Designing a minibinder against ClpS

The target is ClpS from Actinomycetes, an adapter protein that delivers substrates to the ATP-dependent Clp protease.

Target sequence: MSVAIAEPIARTDRLDDQDSTWTTVVWDDPVNLMDYVTMVFMRYFGYPRERATQLMIQVHNQGRATVAEGSKEEMEVAVHAMHGYGLQASVEKGGQE

Starting binder, 84 residues: QSEEERIRKSKRNINKILKLADERAKKYPEFKKTYDKIKDRLNKALKDPNPDYEEVFDFVLTQLEKIAKEHGDKPIDIHPDLPQ

Predicted complex (target, then binder):
Amino acid sequence: MSVAIAEPIARTDRLDDQDSTWTTVVWDDPVNLMDYVTMVFMRYFGYPRERATQLMIQVHNQGRATVAEGSKEEMEVAVHAMHGYGLQASVEKGGQE
Amino acid sequence: QSEEERIRKSKRNINKILKLADERAKKYPEFKKTYDKIKDRLNKALKDPNPDYEEVFDFVLTQLEKIAKEHGDKPIDIHPDLPQ
């Protein structure tokens, strides 16, 4: 099988990754108290209580919620923070569907 | 009863955080003292017939943020696209 990968790596590929919208998704965990989750969203993201409560309700009702978006690096940091608070979270590439 | 359900869920959440703190104290011995403070506060809350859970969780979140700052994992300012 020939290897036709001699093409130079274009900075365009990195720019596409940096320009792509990425998200932090928090997943439902039936052990977590809803008030605790709301407080995490308020503390970490700076959301007002109403917005943080809406996101928490979405996690509870839909099993997941997109709680933030931004660059891949920023969303990886946010997921790390969510794990540090004891929440289940992952990074997803926005616009995949 | 709604109050009974709230107390039950609060104890479950406290026990989850206790387990997490215990596991991380073993994995990161340099932070064991701070995780022990978290565990001590949570154990006191479990024995309190009427704890102030907001104050308890505020203490816990403060200690976790202190660990993240000292570890170099402090949260980056993130400006989501959502309006305030």

The target's site spans a loop containing V31 and N32, a helix bearing L33, Y36, M39, V40 and R43, and a stretch from H83 to G86. The binder faces it mainly with its first and third helices. All structures and binding effects here come from computation, not measurement. Each mutant is compared with the parent, the best binder so far.

What happens with N13D and L64A? Binder N13 touches target N32 and L33, hydrogen bonding to the latter's backbone, while binder L64 rests on target Y85. The modelled interaction gets weaker, and no reliable pose emerges. Either the new charge or lost packing could be responsible.

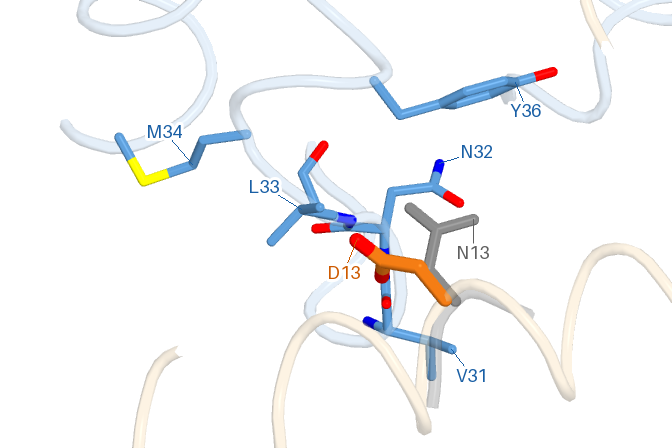
N13D overlaid on the parent's pose, with the old side chain gray, the new orange, and target residues including N32 and L33 blue. Dashes in these pictures mark polar contacts in a single prediction; only those that persist from model to model count as bonds in the text.

How about K16H with L64N? Binder K16 forms a salt bridge with target D29, touches V31, and hydrogen bonds to N32 and the G86 backbone; binder L64 meets target Y85. Again the modelled interaction weakens. The binder's placement is uncertain, and neither mutation can be blamed alone.

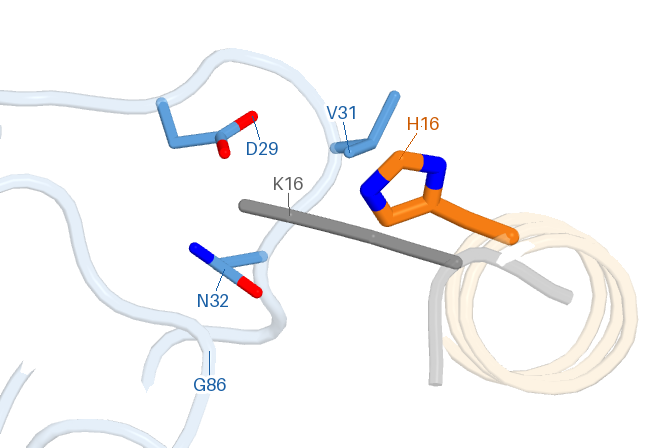
K16H beside target D29, V31, N32 and G86.

Does K9R matter, when the lysine only grazes target V31 and L33? Predicted binding stays about level. The arginine brushes target P30 and V31 in a shifted pose, and binder K16 loses its bond to target N32, apparently at little cost.

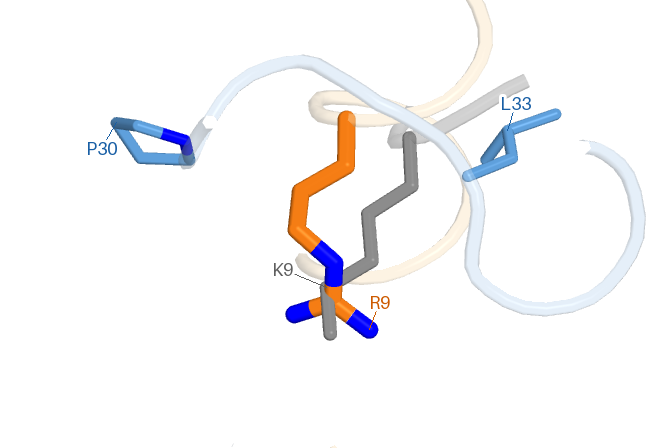
K9R near target P30 and L33.

What does E54D do to a residue that lies against target M39 and pairs with R49? It weakens the modelled interaction, leaving no dependable pose. Aspartate keeps the charge, so its shorter reach is the likely problem.

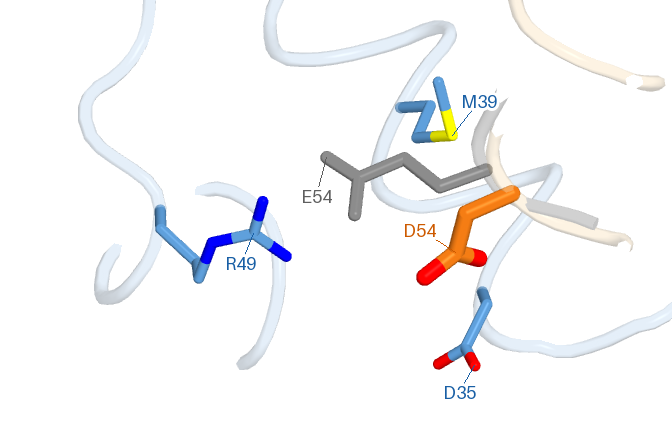
E54D overlaid on the parent's pose, near target D35, M39 and R49.

What if N13L and K16W replace the polar side chains that bond to target D29, N32, L33 and G86? The modelled interaction hardly changes. The binder moves, setting leucine on target Y36 and tryptophan on G86, while binder R24 loses hold of target H83 and G84. New packing may offset the lost polar contacts.

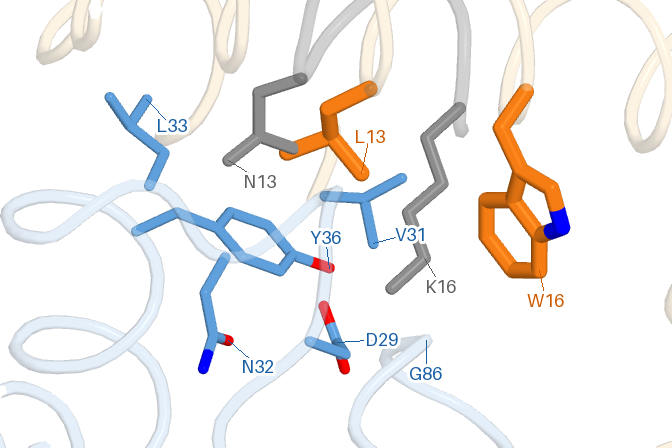
N13L and K16W among target D29, N32, L33, Y36 and G86.

How does I17L fare, where isoleucine sits against target Y36? The modelled interaction gets stronger, and this mutant becomes the parent. Leucine meets the same ring, while binder K16 loses its bond to target G86. The contacts do not explain the gain, though leucine's shape may fit better.

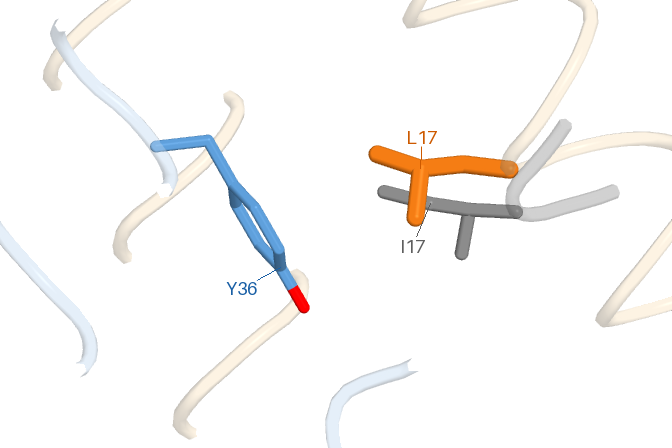
I17L beside target Y36.

And the reverse swap, L61I, at a residue nestled among target Y36, M39, V40, R43 and Y85? This strengthens the modelled interaction and is carried forward. Isoleucine keeps those neighbours, the pose adjusts, and binder I76 reaches target H80. Branching nearer the backbone may suit this largely hydrophobic patch.

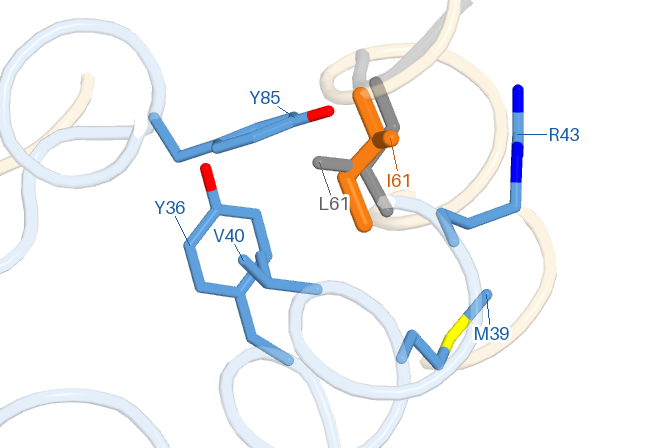
L61I among target Y36, M39, V40, R43 and Y85.

What does E54D do in this parent, where the glutamate simply leans on target M39? The modelled interaction comes out weaker. The binder shifts and aspartate scarcely reaches that methionine, suggesting that length matters here.

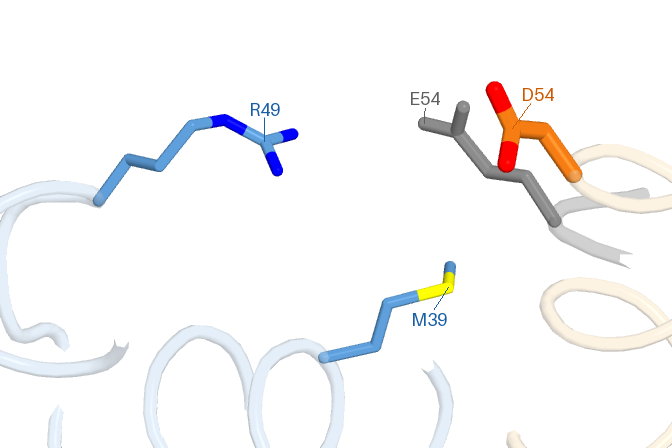
E54D near target M39 and R49.

What follows from L64Y, which puts a ring where leucine contacts target Y85? A weaker modelled interaction follows, without a trustworthy pose. Tyrosine may be too bulky or polar. The earlier alanine and asparagine mutants also fit a preference for leucine, although each carries a second mutation.

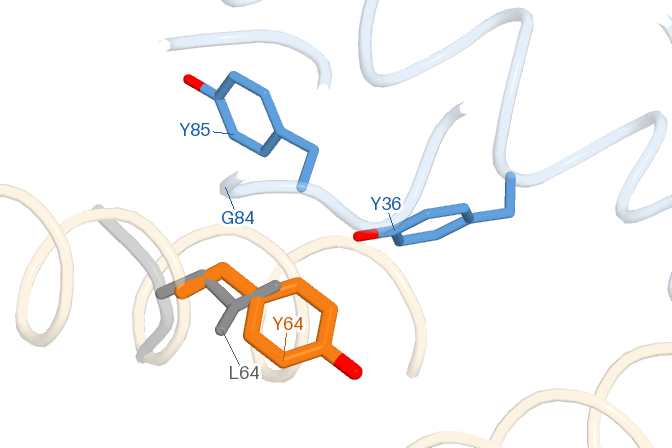
L64Y near target Y36, G84 and Y85.

Does R12A make a difference, given that the arginine has no lasting target contact? Modelled binding is essentially unchanged. Alanine skims target V31 and L33, and the shifted binder loses its I76 contact with target H80. The arginine seems dispensable.

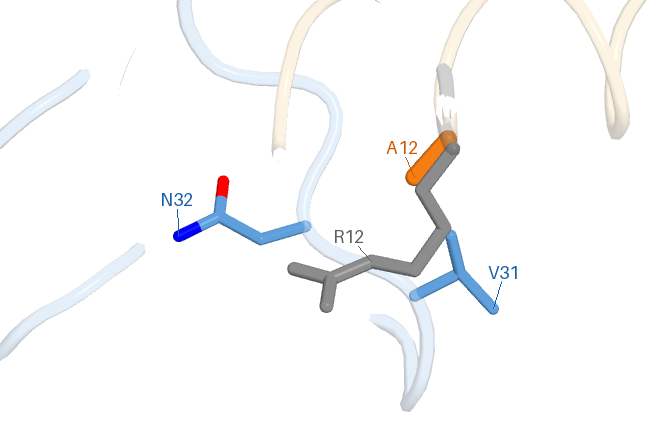
R12A near target V31 and N32, with the parent overlaid on the mutant's pose.

What about E54R with L82S? Binder E54 rests on target M39, and binder L82, in a loop, lightly touches target H83 and A89. Together they weaken the modelled interaction. Serine hydrogen bonds to target H83 and the A89 backbone and contacts Q88, and binder N13 regains its bond to target L33. However, the arginine sits near target R49, and binder I76 leaves target H80. Charge repulsion plausibly outweighs the gains, though the pair does not isolate it.

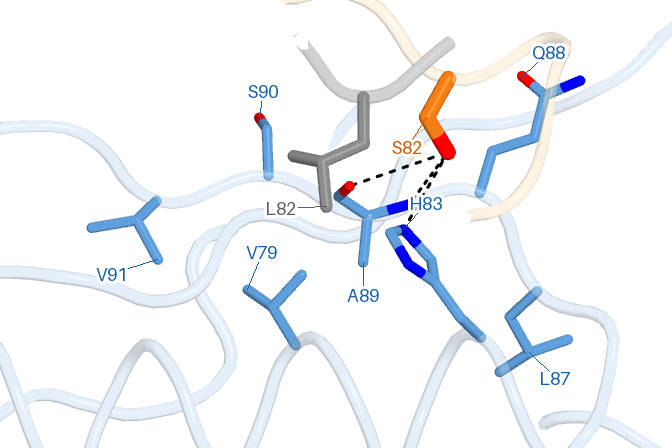
L82S near target H83, Q88 and A89.

How does I61E play out, amid target Y36, M39, V40, R43 and Y85? The modelled interaction gets far weaker, and the binder has no credible placement. Burying a carboxylate probably costs more than the nearby arginine can repay.

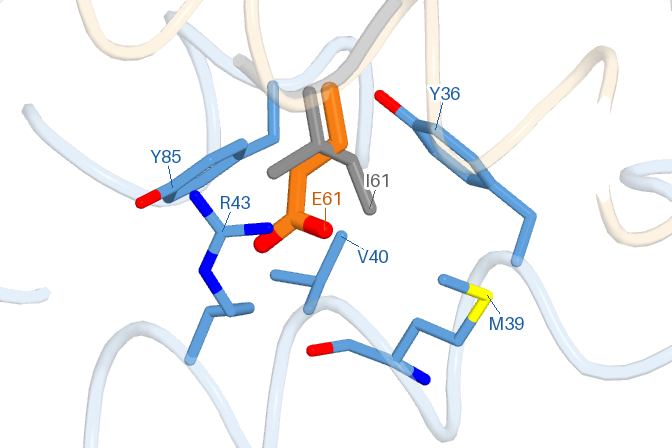
I61E overlaid on the parent's pose, among target Y36, M39, V40, R43 and Y85.

What of D81E, at a loop residue that just brushes target Q88? The modelled interaction holds about steady. In the altered pose, glutamate grazes target Y47 and binder I76 parts from target H80. This position appears peripheral.

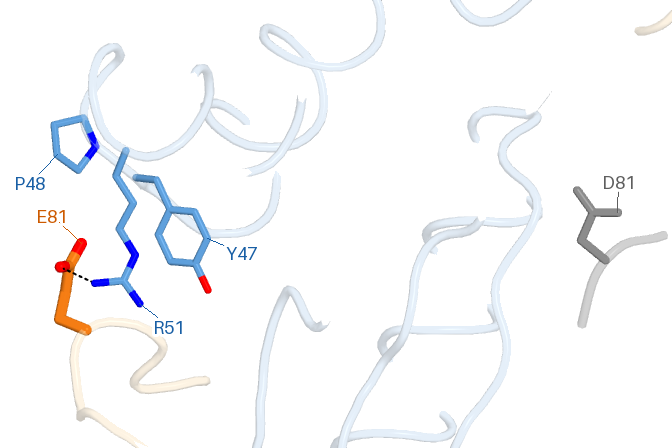
D81E near target Y47, P48 and R51, with the parent overlaid on the mutant's pose.

Where do K9M and F57L lead? Binder K9 now has no steady partner, while binder F57 presses against target Y36 and M39. The modelled interaction becomes much weaker, with no well-defined pose. Losing the aromatic ring is the likelier cause, but the methionine cannot be ruled out.

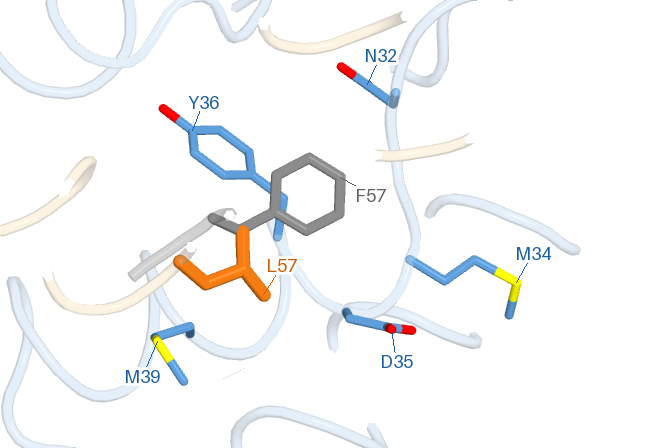
F57L near target D35, Y36 and M39.

What comes of V60D, when the valine makes only glancing contact with target Y36? The modelled interaction weakens sharply, and no pose can be trusted. So slight a contact cannot explain this. A charge here may disturb the binder's own packing or the neighbouring hydrophobic interface.

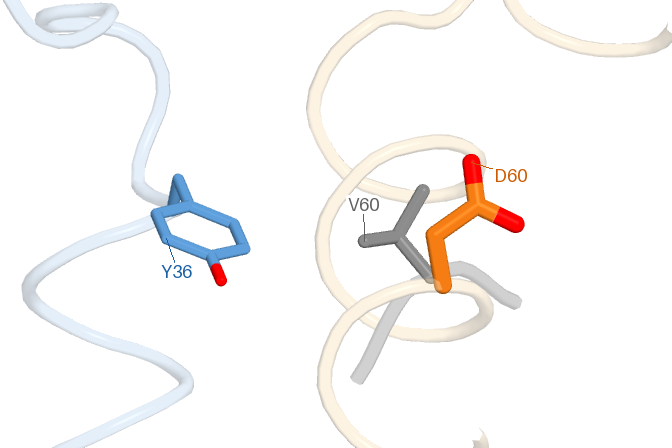
V60D overlaid on the parent's pose, beside target Y36.

What do Q1S and N13S bring? Binder Q1 has no stable target contact, and binder N13 now only skims target N32 and L33. The modelled interaction grows stronger, so both mutations join the parent. Binder S1 remains free, but S13 settles on target L33. As the pose moves, binder E65 gains packing against target R43 and binder I76 loses target H80. The smaller residue at 13 may allow closer seating, although neither mutation is tested alone.

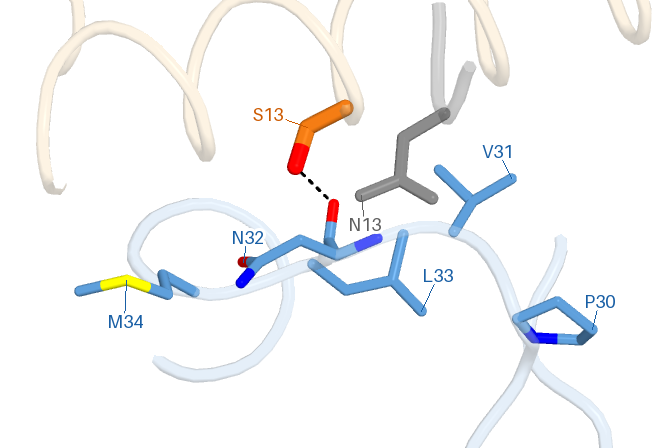
N13S near target V31, N32 and L33.

How do R12M and K16Y fare? Binder R12 brushes target V31, while binder K16 contacts that valine and forms a salt bridge with target D29. The modelled interaction gets far stronger, and both are kept. In a shifted pose, methionine lies on target V31, and tyrosine covers V31 and L33 while hydrogen bonding to the G86 backbone. Together they probably provide packing worth more than the salt bridge. A ring at 16 is no guarantee, since the mutants containing histidine or tryptophan bring no gain.

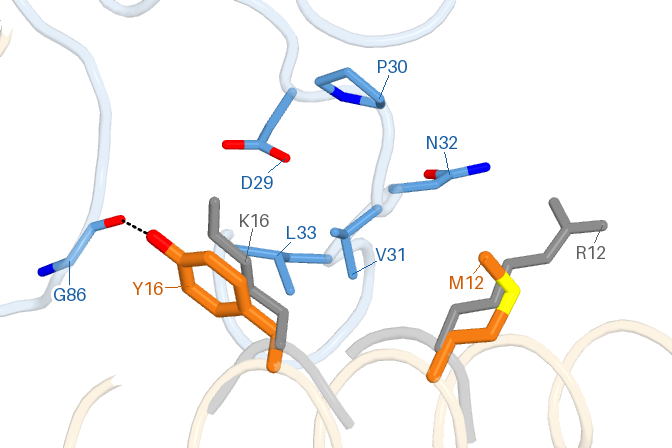
R12M and K16Y among target D29, V31, L33 and G86.

This mutant is the best overall, carrying Q1S, R12M, N13S, K16Y, I17L and L61I. Its interface is confidently predicted, and its modelled interaction is far stronger than the starting binder's.

Final sequence: SSEEERIRKSKMSINYLLKLADERAKKYPEFKKTYDKIKDRLNKALKDPNPDYEEVFDFVITQLEKIAKEHGDKPIDIHPDLPQ

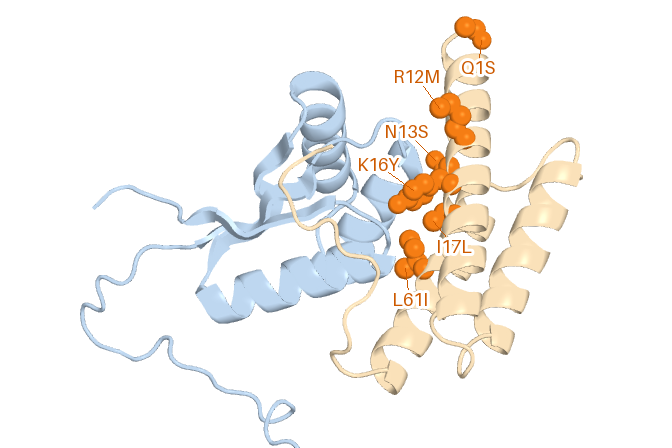
The final complex, with the target pale blue, the binder pale orange, and side chains that differ from the start as orange spheres.

So what does ClpS want from a binder? The predictions favor a hydrophobic centre over target Y36, M39, V40 and Y85, supplied by leucine at binder positions 17 and 64, isoleucine at 61, and probably phenylalanine at 57. Around target V31 and L33, they favor binder methionine 12 with tyrosine 16, alongside a small serine at 13.

Polar contacts surround this centre. Binder E54 reaches target M39 and R49, and the predictions prefer its full glutamate length. Binder D58, T62 and E65 engage target R43, binder R6 pairs with target D35, and binder R24 bonds to the backbone of target H83 and G84, though no mutant tests these positions. The predictions argue against acids at binder positions 60 and 61, aspartate at 54 and tyrosine at 64. Less certainly, because the mutations come in pairs, they also discourage a positive charge at 54 and smaller side chains at 57 or 64.